# Substitutions in a minibinder against a sodium-type flagellar motor component

The starting design is a 74-residue minibinder that lays two helices, and the loop between them, against a largely helical surface. Its target is a sodium-type flagellar motor component from Thermodesulfobacteriota, possibly a single domain of that protein. All structures and outcomes here are computed, and none has been confirmed by experiment.

Target sequence: MLNYLDKNDWETGLNYLFKSAEGGYELAYGDIGTILFLYKEDISSAEEWFEKAEDADCFLAPSAYYYGLLLGNEKGDTVKSLKYFRKSAEEGFELAYGELGFLLYLEKIDIDEAEEWFEKADAADCLEAPHAYEYGNLLIKERGDIEKGNFYLKKAENDGY

Starting design: NLISQVEYLKGFISLIRSVPNKRQLIGIGFAQVDRLMKAVEDDEDDDDLDEEEIEELKEELEEAKEELEELEEE

Here is the predicted structure of the unmutated complex.
């Protein structure tokens, strides 16, 4: 349940991140953007901090993933979202695998590559229900693999999709 | 510098303790440990820090890693 001390730790930690960014620690930019996106739901501020990280070309793989989520979910910028999911996935952040496969297939950019990323996501146990649904569709519609495709459609259905 | 970057990581881990759904930030913590450990190893050739300071930073990074692993197991 809500911990009373969490509010004090929030203020201390967040202030430290801002001080580090003010001092020129550019990796703090993406961390600040991530925290604002996830915990303050302040999309405008998060975007500004992610843009600072972009200008500095200074992202950790997880921060790139969250910027990809913001770009796709909040801004509708699929092209840029794909760029950042790819940056994150190629650096090994497993949560980005399914998102990258999802966009590559949904936008019909590269079906073969989408399949590879879906397989990596599944192998990492990071294939979320929407990803499994589209992977199932890919297998049925693009590969004719009805049995495997239905397995992933069922997996998505079992997770409430 | 590396000393202040390790101090930043310690502050970030403290922030992780204060948030709900901390698993989303733990991955960032591990990425920072990996990057800083690599940077400390690379700095050994530059002589910016003496051997005692480098060993201390490596110990602090290992402790940070252990903290993140404990948080992950919650």
């Amino acid at each position: 349940m809500l911990n009373y001390l969490d509010k004090n730790d929030w203020e201390t930690g967040l202030n430290y991140l801002f001080k580090s960014a003010e001092g020129g620690y550019e990796l703090a930019y993406g961390d600040i953007g991530t925290i604002l996106f996830l915990y303050k739901e302040d999309i405008s501020s998060a975007e500004e901090w992610f843009e600072k990280a972009e200008d500095a070309d200074c992202f950790l793989a997880p921060s790139a993933y969250y910027y990809g989520l913001l770009l796709g979910n909040e801004k509708g910028d699929t092209v840029k979202s794909l760029k950042y999911f790819r940056k994150s996935a190629e650096e090994g952040f497993e949560l980005a695998y399914g998102e990258l496969g999802f966009l590559l297939y949904l936008e019909k950019i590269d079906i073969d590559e989408a399949e590879e990323w879906f397989e990596k996501a599944d192998a990492a146990d990071c294939l979320e229900a929407p990803h499994a649904y589209e992977y199932g569709n890919l297998l049925i519609k693009e590969r004719g693999d009805i049995e495997k495709g239905n397995f992933y459609l069922k997996k998505a259905e079992n997770d409430g999709y | 510098n590396l000393i202040s970057q390790v101090e930043y990581l310690k502050g970030f881990i403290s922030l992780i303790r204060s948030v709900p759904n901390k698993r989303q930030l733990i991955g960032i913590g591990f990425a920072q440990v990996d990057r800083l450990m690599k940077a400390v190893e690379d700095d050994e050739d530059d002589d910016d820090l003496d051997e005692e300071e480098i060993e201390e930073l490596k110990e602090e990074l290992e402790e940070a890693k252990e903290e993140l692993e404990e948080l992950e197991e919650e």

On binder helix 1, Tyr8 sits among target Leu17, Ser20, Tyr25 and Ala28 and hydrogen-bonds to target Asp31. Binder Phe12 and Leu15 also lean on target Leu17, while the loop meets target Trp10 and Tyr39. Helix 2 runs back across the target's Leu38, Ile35, Pro62 and Leu60, and binder Gln32 and Arg35 hydrogen-bond to target Tyr25.

Each round makes substitutions in the reference, meaning the best design so far, and is compared with it.

## Round 1: E7D

Within the binder, the E7D change is predicted to leave affinity for the target about the same. Glu7, on binder helix 1, has a backbone hydrogen bond with target Tyr16, whereas the shorter Asp7 only grazes that residue. Binder Gln32 also loses its bond to target Tyr25, so neither bond appears decisive. The starting design remains the reference.

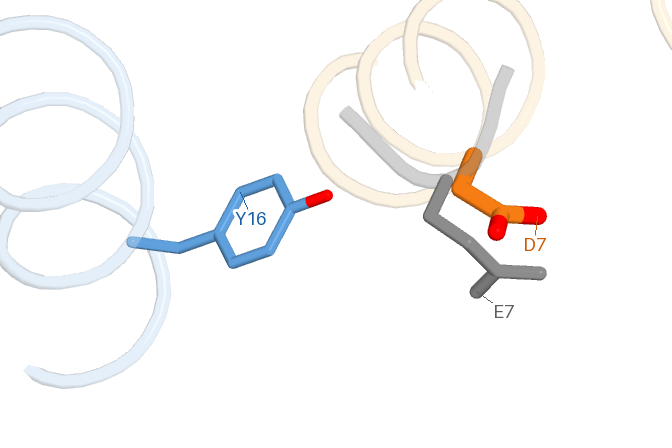
E7D beside target Tyr16, with the old side chain in gray, the new one in orange and the target in blue. Throughout, dashed lines are the polar contacts of just the one model drawn; a bond that most other predictions lack is treated as absent in the text.

## Round 2: Y8L and K22R

With Y8L and K22R, the binder is expected to bind less tightly. Leucine lacks both the ring that binder Tyr8 settles among the target's side chains and the hydroxyl that reaches target Asp31. Binder Lys22, on helix 2, only brushes target Tyr39 beforehand. The variant cannot be placed reliably, and although the lost tyrosine is the likelier cause, this round does not separate the substitutions. Neither is kept.

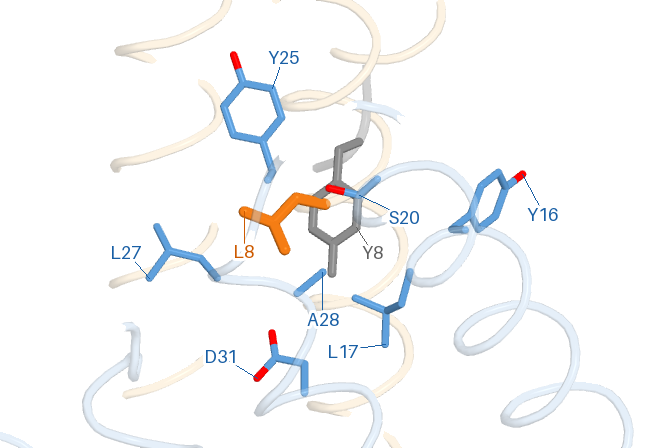
Y8L with target Tyr16, Leu17, Ser20, Tyr25, Leu27, Ala28 and Asp31.

## Round 3: Y8I

The Y8I variant's affinity for the target is estimated to be lower than that of the reference. Again no dependable binding arrangement emerges, this time with binder position 8 changed alone. Isoleucine is hydrophobic but offers no flat ring to target Leu17 and Tyr25 and no hydrogen bond to target Asp31, which suggests that hydrophobicity alone is insufficient here. Binder Tyr8 stays.

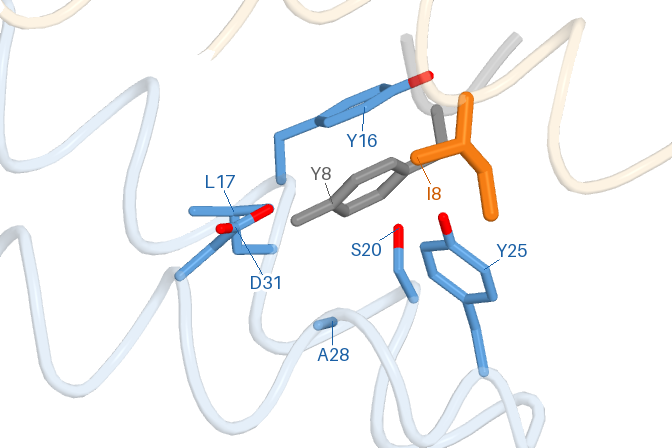
Y8I among target Tyr16, Leu17, Ser20, Tyr25, Ala28 and Asp31.

## Round 4: N21D and Q24M

According to the structural model, N21D and Q24M together increase binding to the target. In the binder loop, Asp21 gives up the backbone hydrogen bond that Asn21 makes with target Tyr39. On helix 2, Met24 preserves the glutamine's packing against target Leu38 and its backbone bond with target Tyr66. Farther away, binder Ser14 meets target Asp9, binder Arg17 forms a salt bridge with that aspartate, and binder Leu15 reaches target Leu14.

Methionine may suit a leucine neighbor better than a polar amide does, but neither substitution can be credited alone. Both enter the reference.

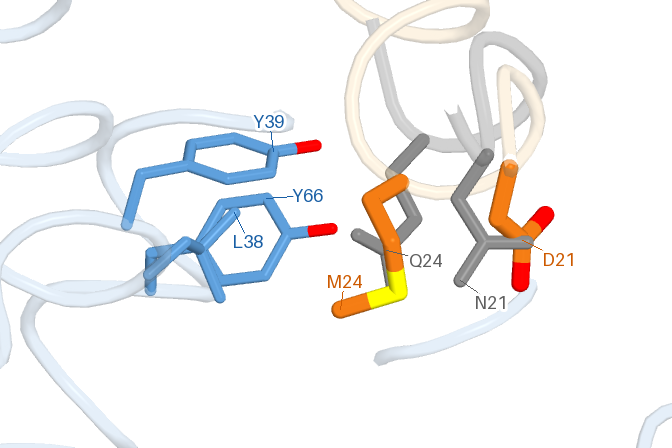
Q24M and N21D with target Leu38, Tyr39 and Tyr66.

## Round 5: A31Q

Within the binder, the A31Q change sharply decreases predicted affinity. Ala31 on binder helix 2 rests its methyl group against target Pro62, and with glutamine there the model finds no convincing fit. The helix probably passes too close to the target to accommodate a long polar side chain. Alanine is retained.

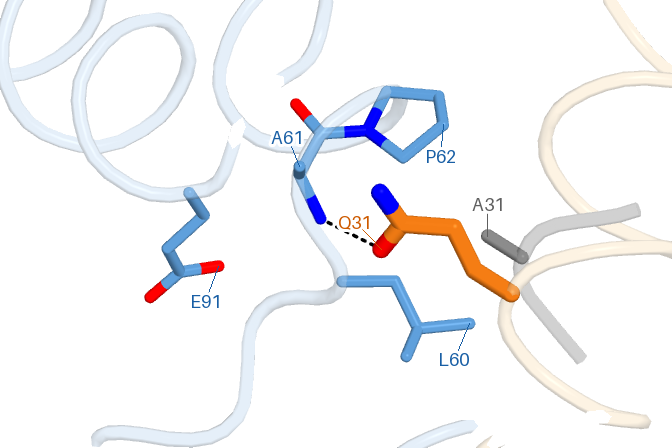
A31Q near target Leu60, Ala61, Pro62 and Glu91.

## Round 6: L15H

With L15H, the binder is expected to bind far less tightly. Leu15 on binder helix 1 occupies a hydrophobic patch formed by target Trp10, Gly13, Leu14, Leu17 and Ile35. The variant's placement is too uncertain to assign contacts, but burying a polar imidazole there would plausibly strip it of water without supplying good hydrogen-bond partners. The substitution is dropped.

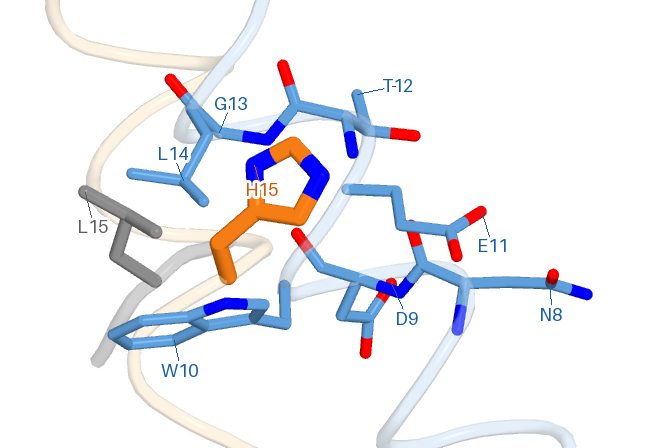
L15H, laid onto the earlier design's pose, with target residues Asn8 through Leu14.

## Round 7: G11V

The G11V variant's affinity is estimated to be higher than that of the reference. Gly11 on binder helix 1 scarcely reaches target Gly13 and Tyr16, whereas Val11 packs against the tyrosine. Binder Asp21 gains a backbone hydrogen bond with target Tyr39, although binder Ser14, Arg17 and Ser18 all lose contact with target Asp9.

Filling the space beside an aromatic ring with a nonpolar group seems to outweigh those losses, and replacing glycine may also steady the helix. G11V is carried forward.

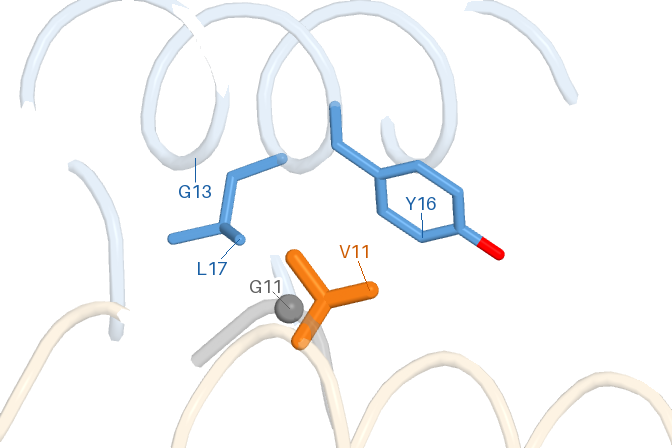
G11V with target Gly13, Tyr16 and Leu17.

## Round 8: V19L

According to the structural model, V19L leaves binding essentially unaffected. Val19 in the binder loop lies against target Tyr39, and the longer leucine reaches target Trp10 as well. The added contact brings no clear benefit, so either aliphatic side chain appears adequate. The reference keeps valine.

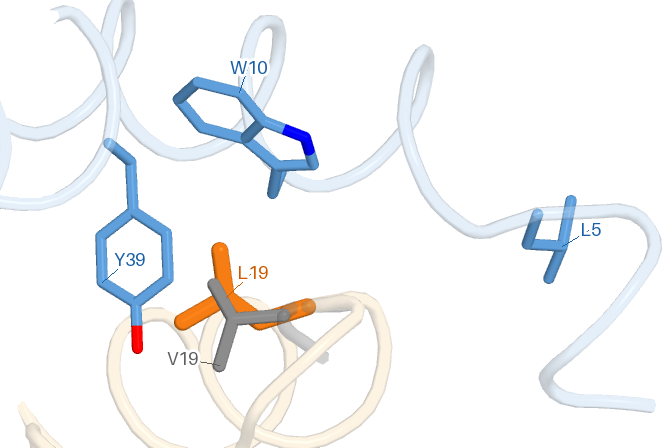
V19L with target Leu5, Trp10 and Tyr39.

## Round 9: G27N and Q32I

Within the binder, the G27N and Q32I changes make little difference to predicted affinity. On helix 2, Asn27 packs against target Pro62 and Phe93, which glycine only skims. Binder Ile32 keeps the contact with target Leu60 but cannot reproduce the glutamine's hydrogen bond to target Tyr25, and binder Arg35 loses its bond to that tyrosine too. Gains and losses may cancel, or each may be small. Neither substitution is adopted.

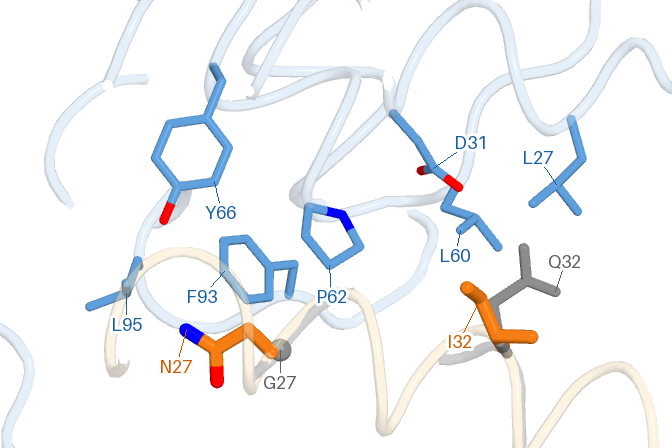
Q32I and G27N with target residues including Leu27, Asp31, Leu60, Pro62 and Phe93.

## Round 10: L25W

With L25W, the binder is expected to bind much less tightly. Leu25 on binder helix 2 fits against target Ile35 and Tyr39, while the tryptophan variant has no trustworthy docked position. Both side chains are hydrophobic, so the likely problem is the size and rigidity of the indole. Leucine stays.

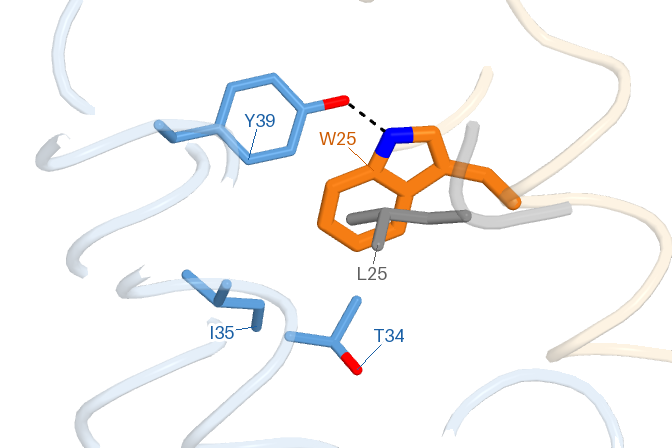
L25W beside target Thr34, Ile35 and Tyr39.

## Round 11: L15I

The L15I variant's affinity is estimated to exceed that of the reference. Binder Ile15 still packs against target Gly13, Leu17 and Ile35 but gives up the leucine's contacts with target Trp10 and Leu14. Meanwhile, binder Ser18 gains a hydrogen bond to the backbone of target Trp10.

Unlike histidine, isoleucine keeps the patch nonpolar, and its different branching may let the end of helix 1 settle into that bond. L15I joins the reference.

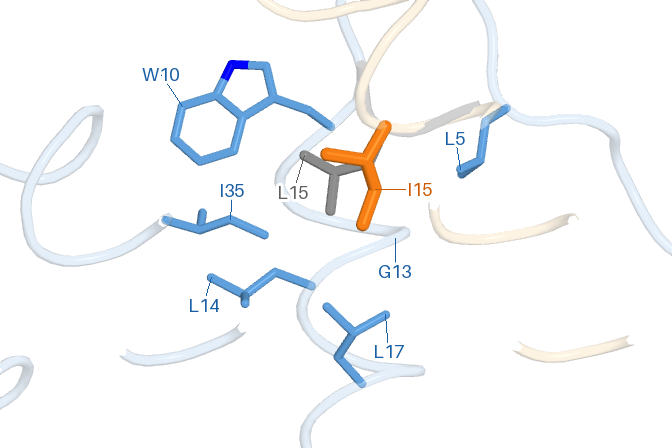
L15I among target Leu5, Trp10, Gly13, Leu14, Leu17 and Ile35.

## Round 12: V11K and R35G

According to the structural model, V11K and R35G together greatly decrease binding. In the reference, binder Val11 covers target Gly13 and Tyr16, while binder Arg35 hydrogen-bonds to target Tyr25 and lies along target Leu27. The variant yields no reliable complex. Lysine brings charge to a nonpolar contact, and glycine removes a side chain and may loosen helix 2, so either or both could be responsible. Both are discarded.

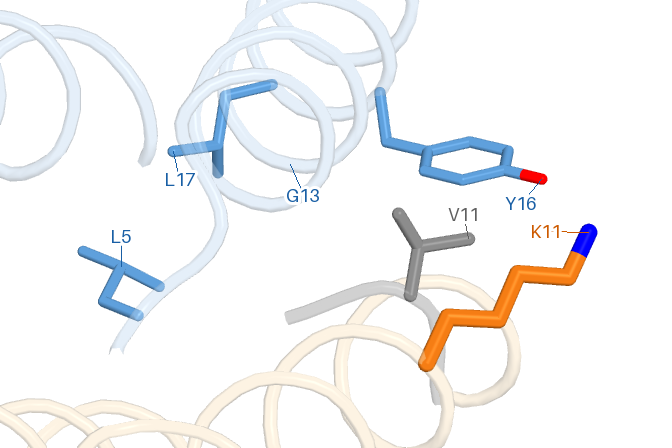
V11K with target Leu5, Gly13, Tyr16 and Leu17.

## Round 13: R17E

Within the binder, the R17E change does not appreciably alter predicted affinity. Neither arginine nor glutamate holds a steady target contact from this helix 1 position, which probably explains why reversing the charge is tolerated. Binder Gln32 picks up a hydrogen bond to target Asp31 without evident benefit. The reference is unchanged.

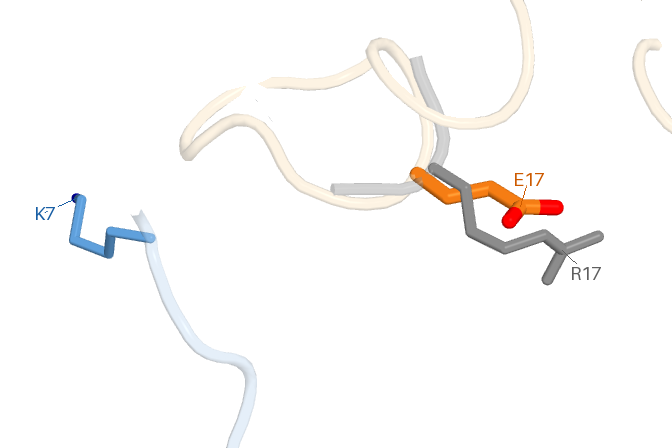
R17E shown with target Lys7.

## Round 14: I28K and Q32V

With I28K and Q32V, the binder is expected to bind far more weakly. On helix 2 of the reference, Ile28 packs against target Thr34 and Pro62, and Gln32 against target Leu60. The variant's own contacts cannot be established. Burying a lysine charge is the more plausible cause, since a branched nonpolar residue at binder position 32 is tolerated in round 9, but I28K is not tested alone. Neither substitution is kept.

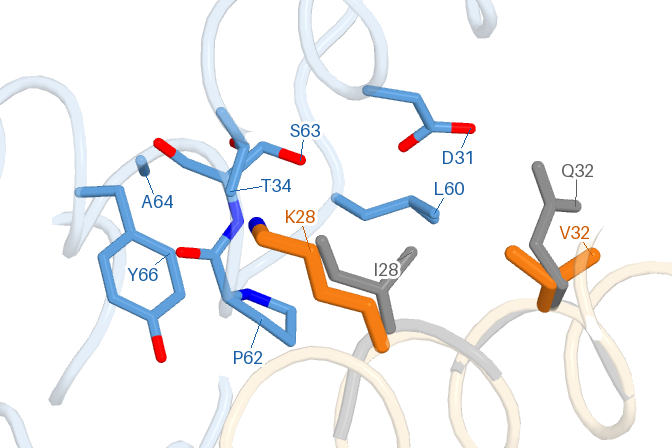
I28K and Q32V, laid onto the earlier design's pose, with target residues including Asp31, Thr34, Leu60, Pro62 and Tyr66.

## Round 15: Q32H

The Q32H variant's affinity is estimated to be higher than that of the reference. Where binder Gln32 packs only against target Leu60, His32 also packs against target Leu27 and Asp31 and hydrogen-bonds to the aspartate. Glutamine bonds to that same aspartate in round 13 without a clear gain, so the advantage may lie in combining a polar bond with the packing of a rigid ring. Q32H is carried forward.

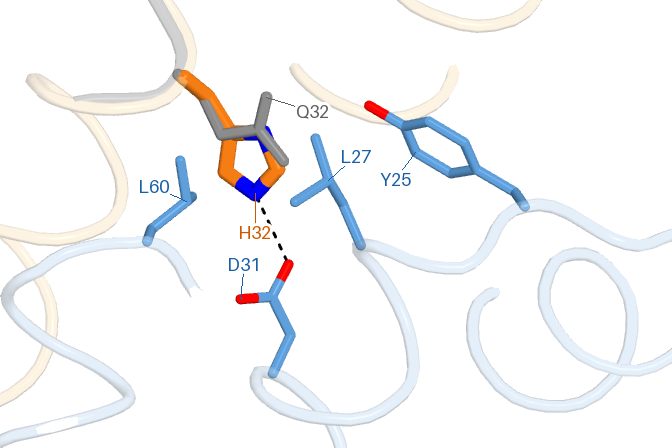
Q32H with target Tyr25, Leu27, Asp31 and Leu60.

## Round 16: S14A

According to the structural model, S14A leaves binding about where it is. Ser14 on binder helix 1 has no lasting target contact, while Ala14 touches Leu5 in a target loop. This small contact seems to add little, and serine is retained.

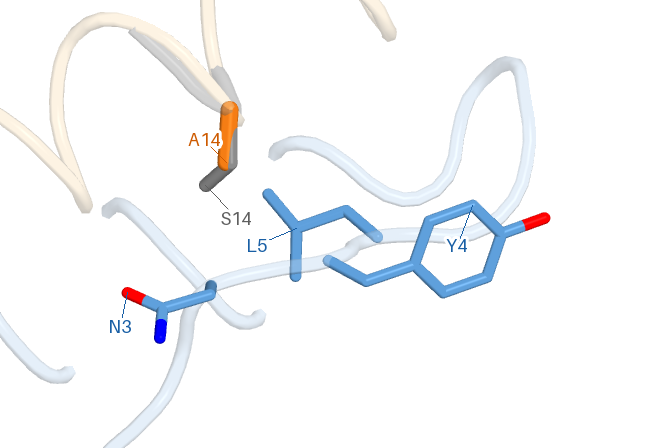
S14A near target Asn3, Tyr4 and Leu5.

## The final design

The best design overall is the round 15 variant, which carries G11V, L15I, N21D, Q24M and Q32H. It is predicted to bind far better than the starting design, and its interface is modelled with confidence.

Final design: NLISQVEYLKVFISIIRSVPDKRMLIGIGFAHVDRLMKAVEDDEDDDDLDEEEIEELKEELEEAKEELEELEEE

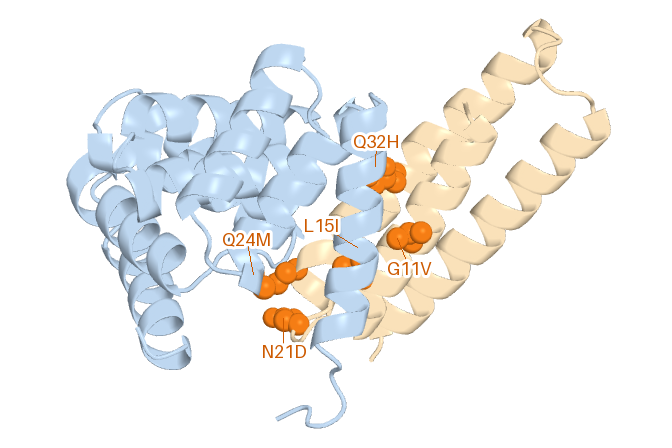
The whole final complex, with the target in pale blue, the binder in pale orange and the side chains that differ from the start as orange spheres.

## What this target wants from a binder

The predictions favor closely fitted nonpolar side chains along both binder helices. On helix 1, that means valine at position 11 against target Gly13 and Tyr16, and isoleucine at 15 against target Leu17 and Ile35. Binder Phe12 packs alongside them but is never varied. On helix 2, they favor leucine at 25 against target Ile35 and Tyr39, and a small alanine at 31 and probably isoleucine at 28 against target Pro62. Binder Met24 and Asp21 are supported only as a pair.

Around target Asp31, the predictions favor rings that both pack and hydrogen-bond, namely binder Tyr8 and His32. Binder Arg35 bonds to target Tyr25 nearby, though its own contribution is not isolated. Binder positions 14, 17 and 19 tolerate the substitutions tried, as does position 7.

The computed outcomes argue against aliphatic replacements for binder Tyr8, a polar ring at 15, a bulky ring at 25 and a long polar side chain at 31. Lysine at 11 or 28 and glycine at 35 also look risky, though each is seen only alongside another substitution.